# Varying an antibody Fv against a single-stranded DNA-binding protein

The starting design was an antibody Fv modelled against a single-stranded DNA-binding protein from Actinomycetes.

Target: MDRNEVLLVGRLSAAVEDRRLPSGDIMTKWRLLVRRRKHGRVGSHTDSIPCVTFDPEAAELVRNLKPRDAMEITGAFRCRVYGPTGAKIWCYQVEVSTVRPLEAELLPQAESLAEPDPPESLWPRPVAYLADAS

Starting design: VH: QVQLVQSGAEVKKPGASVKVSCKASGYTSTDYVTNWMRQAPGQGLEWMGWIRSTTLKTTYADKFQGRVTFTLDTSISTAYMELSRLRSDDTAVYYCARVEKDPAGGGSEKWGQGTLVTVSS VL: DVVMTQSPLSLPVTLGQPASISCRSSQSLLDEYGNNQLHWYLQKPGQSPQLLIYLADSLAWGVPDRFSGSGSGTDFTLKISRVEAEDVGVYYCMQSNEDPLTFGQGTKLEIK

Antibody residues are labelled HC (heavy chain) or LC (light chain) and numbered sequentially along each chain; unlabelled residues belong to the target. All structures and outcomes were computed, and none was confirmed by experiment.

The Fv sat around the target's strand-loop-strand segment from R80 to Q93. Both chains met at Y82, while the second LC binding loop and nearby framework reached E17 and R19 to P22. Each design was built on and compared with the best so far, called the baseline.

## Design 1: HC Y27F and LC D31L

HC Y27 had rested against P124 and R125, and LC D31 had formed a salt bridge with K88. Changing them to phenylalanine and leucine was predicted to weaken binding. No reliable pose emerged, but leucine cannot pair with lysine's charge, a plausible cost.

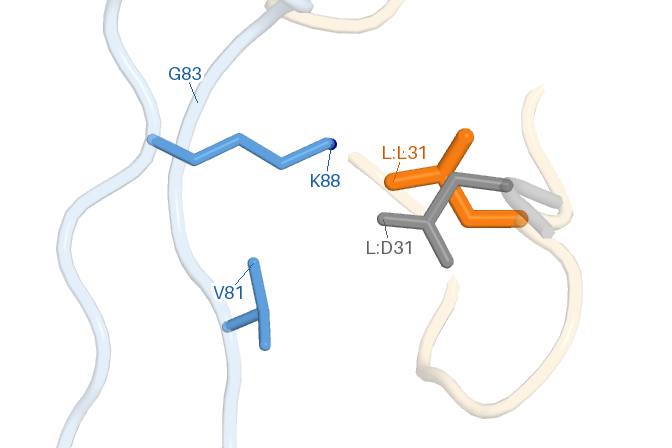
LC D31L is overlaid on the baseline near V81, G83 and K88, with the old side chain gray, the new one orange and target residues blue. Throughout, dashed lines are the polar contacts of just the one model drawn; some don't hold up in repeat predictions, and the text doesn't count them.

## Design 2: HC S29R and LC L101Y

Arginine replaced HC S29, which had no consistent partner, and tyrosine replaced LC L101, which lay against P84. The result was a predicted loss. The Fv's placement was uncertain, though tyrosine may have been too bulky beside the target's proline.

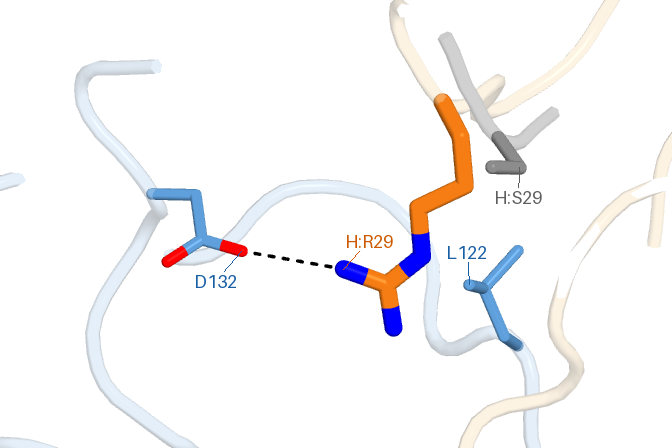
HC S29R is shown with target L122 and D132.

## Design 3: LC H39Y and LC L55W

These edits enlarged LC H39, which touched Y82, and LC L55, which contacted R80 and V81 and made a backbone hydrogen bond to R80. The modelled interaction got weaker. The new contacts could not be trusted; larger rings possibly crowded this target strand.

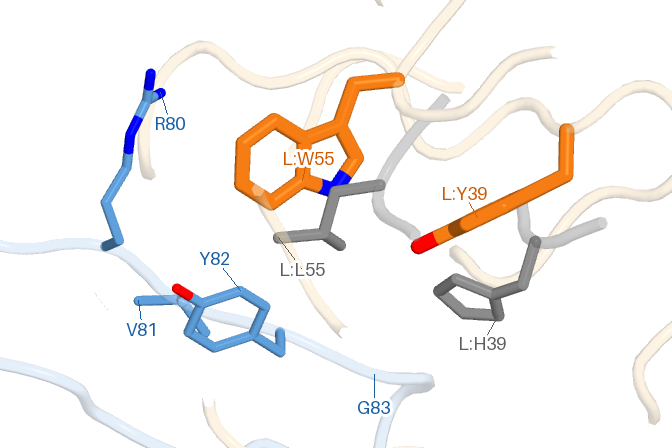
LC L55W and LC H39Y appear beside target R80 to G83.

## Design 4: LC Q37H and LC Y54F

LC Q37 had hydrogen-bonded to the backbone of V81 and G83 and, like the framework residue LC Y54, leaned on Y82. The two edits were predicted to be harmful. The geometry was unresolved, but histidine might not reproduce the bonds of glutamine's flexible amide.

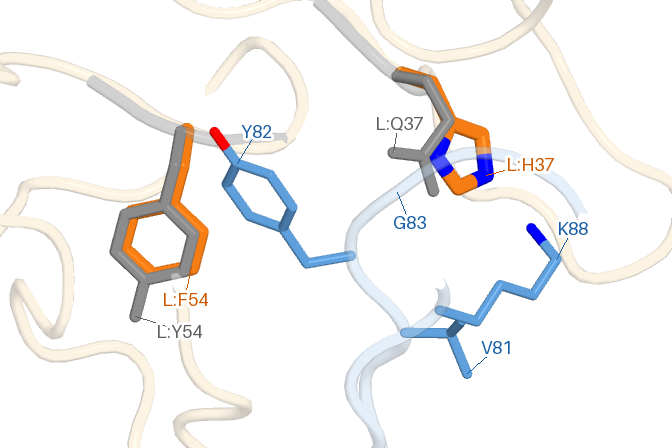
LC Q37H and LC Y54F are overlaid on the baseline near V81, Y82 and G83.

## Design 5: HC P103L and LC Y33M

HC P103 had touched W123 and made a backbone hydrogen bond to R31, while LC Y33 nestled among V81, K88 and W90. Leucine and methionine brought a predicted loss, without a dependable pose. Both edits traded a ring for a flexible chain, perhaps loosening the fit.

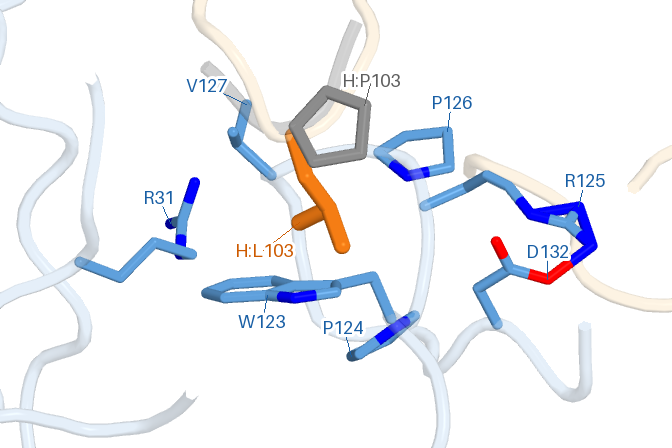
HC P103L is shown with target R31 and W123 to V127.

## Design 6: HC R52K and LC N97L

HC R52 had hydrogen-bonded to the backbone of G86 and K88, whereas LC N97 only grazed P84. This pair was predicted to weaken binding and left the arrangement in doubt. Lysine kept the charge but lacked arginine's branched set of donors, which may have mattered.

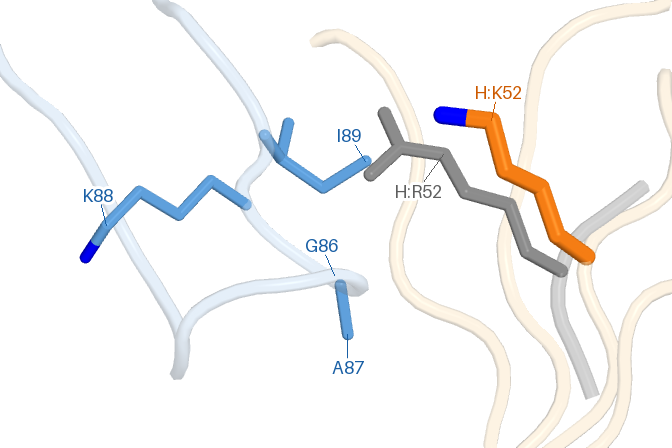
HC R52K is overlaid on the baseline beside G86 to I89.

## Design 7: HC T28M and HC W50Q

HC T28 had brushed P126, and HC W50 had covered G86 and A87. With methionine and glutamine there, the modelled interaction got weaker. No convincing structure showed why, though such small loop residues probably suited tryptophan's broad, flat face.

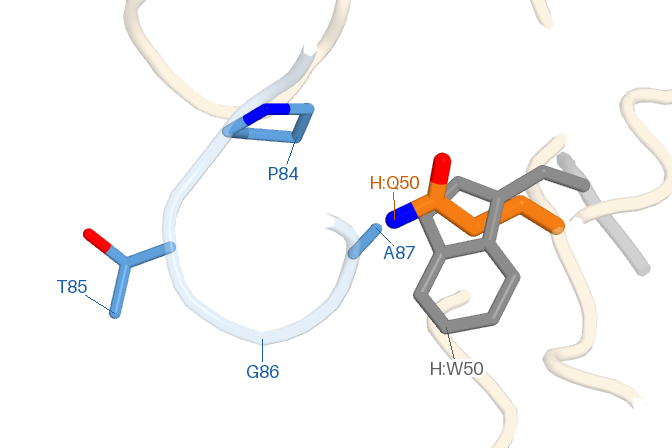
HC W50Q appears with target P84 to A87.

## Design 8: HC W50H and HC R52D

This design altered both the ring over G86 and A87 and the arginine bonded to that loop's backbone. It was predicted to be harmful, and its contacts were uncertain. Histidine offers less surface and aspartate cannot donate hydrogen bonds to carbonyls, so either could have contributed.

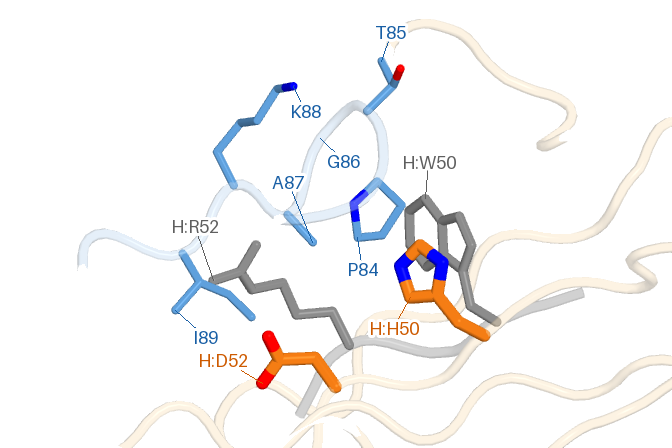
HC W50H and HC R52D are shown with target P84 to I89.

## Design 9: HC K101Y and LC E32H

HC K101 had lain along W90 and C91, while LC E32 skimmed T85 and K88. Tyrosine and histidine gave a predicted loss. With the pose unsettled, crowding near W90 and the removal of negative charge near K88 were only possibilities.

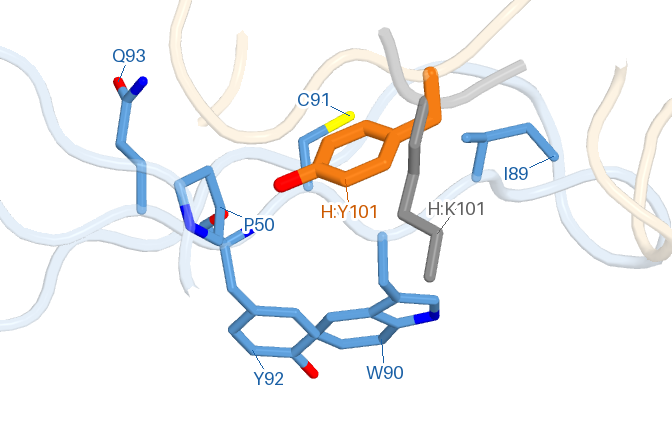
HC K101Y is overlaid on the baseline near P50 and I89 to Q93.

## Design 10: HC P103E and LC Q37Y

Glutamate replaced the proline beside R31 and W123, and tyrosine replaced the glutamine bonded to V81 and G83. The modelled interaction weakened, with no clear placement. As in designs 4 and 5, losing the amide's bonds or the proline's stiffness could have been responsible.

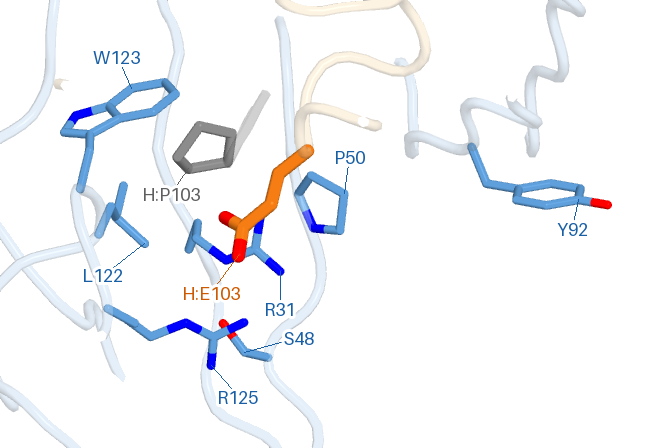
HC P103E is overlaid on the baseline near R31, Y92 and W123.

## Design 11: HC V33S and LC S96F

HC V33 had contacted A87 and I89, and LC S96 had lightly met G83 and P84. Shrinking the first and enlarging the second was predicted to be harmful. Although the structure was unreliable, serine may have given up nonpolar contact, or phenylalanine may have lacked room.

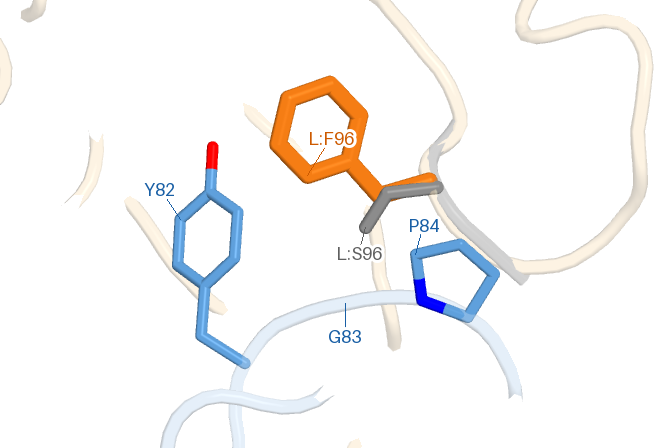
LC S96F is overlaid on the baseline beside Y82, G83 and P84.

## Design 12: HC R52A and LC Y33N

These edits removed the arginine bonded to G86 and K88 and the ring against V81, K88 and W90. They were predicted to weaken binding, and no credible pose resulted. Both shorter side chains probably fell short of the former partners.

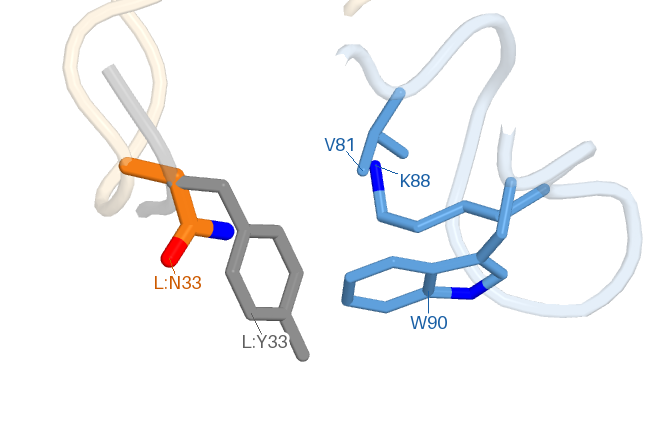
LC Y33N is overlaid on the baseline near V81, K88 and W90.

## Design 13: HC D31S and HC G105E

HC D31 had grazed I89, and HC G105 had made glancing contact with R31, P50 and C91 to Q93. Serine and glutamate produced a predicted loss, so the starting design remained the baseline. The new contacts were unclear, but glycine's small size or backbone freedom may have been needed.

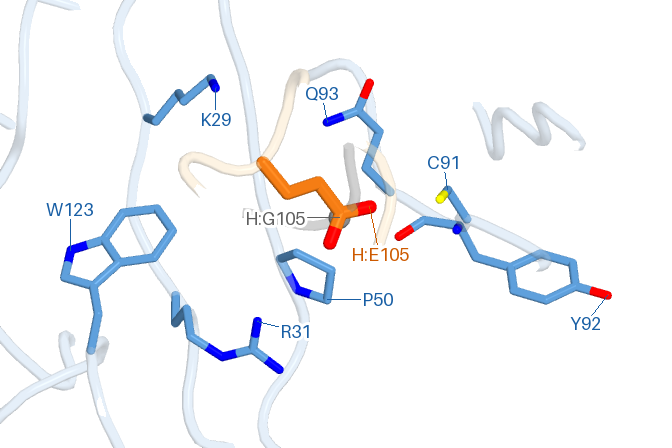
HC G105E is overlaid on the baseline among R31, P50 and C91 to Q93.

## Design 14: HC K101S and LC S58E

HC K101 had rested on W90 and C91, and LC S58 had hydrogen-bonded to R80. Serine and glutamate were predicted to strengthen binding, and both were carried into the new baseline.

LC E58 lay against R80 and formed a salt bridge with it. HC S101 only brushed I89, W90 and C91, while LC N35 gained contact with V81. Charge pairing was a likely benefit, and a smaller HC residue may have eased crowding, consistent with design 9. Neither edit was tried alone, so the credit could not be divided.

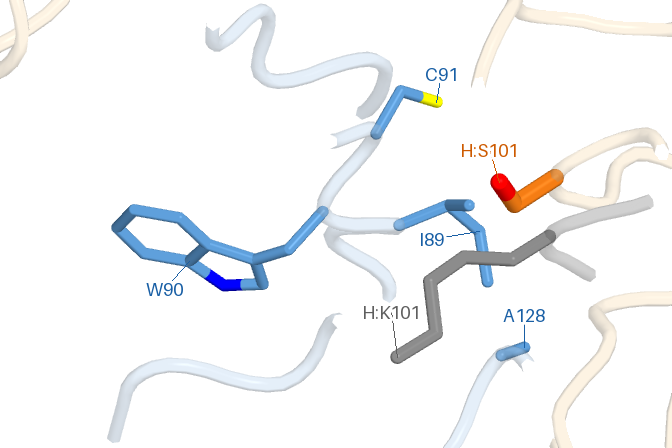
HC K101S is shown with target I89, W90 and C91.

## Design 15: HC A104F and HC G107I

In the baseline's third HC binding loop, HC A104 touched K29 and made a backbone hydrogen bond to Q93, while HC G107 scarcely reached Y82 and C91. Phenylalanine and isoleucine gave a large predicted gain, and both were kept.

HC F104 retained the hydrogen bond and spread across K29, W30 and R31. HC I107 fitted against Y82, I89 and C91. The Fv shifted, separating HC Y27 from P126 and LC W61 from R19 and K29. Together, the larger hydrophobic side chains probably buried enough strand surface to outweigh those losses.

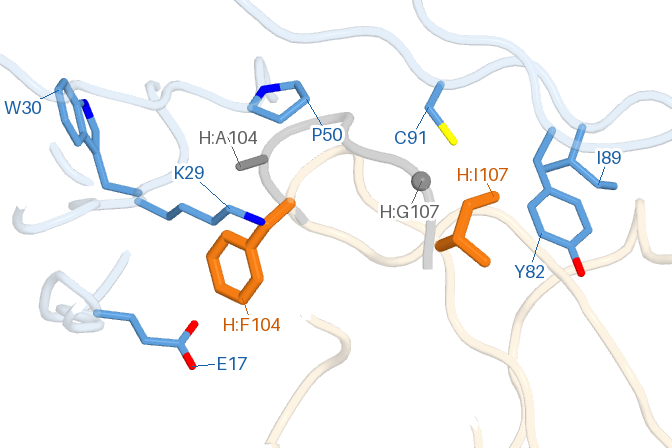
HC A104F and HC G107I appear with target K29, W30, Y82, I89 and C91.

## The highest-ranked design

Design 15, carrying HC K101S, HC A104F, HC G107I and LC S58E, ranked best. Its modelled interaction was far stronger than the starting design's, and its interface was predicted with moderate confidence.

Final design: VH: QVQLVQSGAEVKKPGASVKVSCKASGYTSTDYVTNWMRQAPGQGLEWMGWIRSTTLKTTYADKFQGRVTFTLDTSISTAYMELSRLRSDDTAVYYCARVESDPFGGISEKWGQGTLVTVSS VL: DVVMTQSPLSLPVTLGQPASISCRSSQSLLDEYGNNQLHWYLQKPGQSPQLLIYLADELAWGVPDRFSGSGSGTDFTLKISRVEAEDVGVYYCMQSNEDPLTFGQGTKLEIK

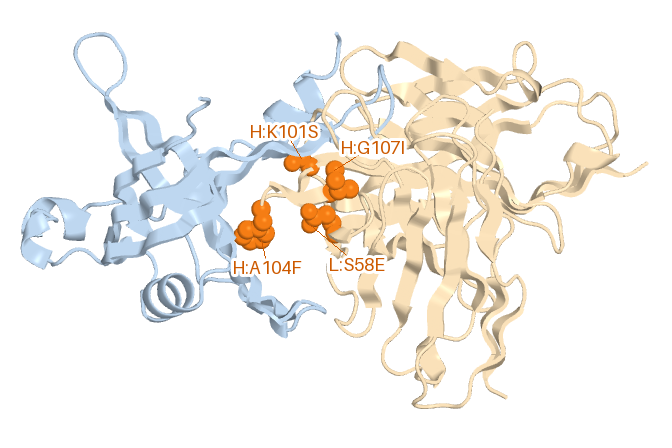
The whole final complex shows the target in pale blue, the Fv in pale orange and side chains that differ from the start as orange spheres.

## What this target wants from a binder

The predictions favored hydrophobic bulk against the target's strands, with HC F104 over K29 to R31 and HC I107 beside Y82. That tyrosine was also surrounded by HC V99, LC H39, LC Y54 and LC L55, and hydrogen-bonded to HC E109. Acidic partners suited the nearby basic residues: LC D31 for K88, and LC E58, introduced alongside the small HC S101, for R80.

Around the target's loop, the predictions favored keeping the hydrogen bonds of LC Q37 and HC R52, the aromatic faces of LC Y33 and HC W50, and the compact nonpolar HC V33 and LC L101. They argued against replacing HC P103 or HC G105, or placing larger rings at LC H39, LC L55 or LC S96. Because every edit came with a partner, these cautions were firmer for the pairs than for any single position.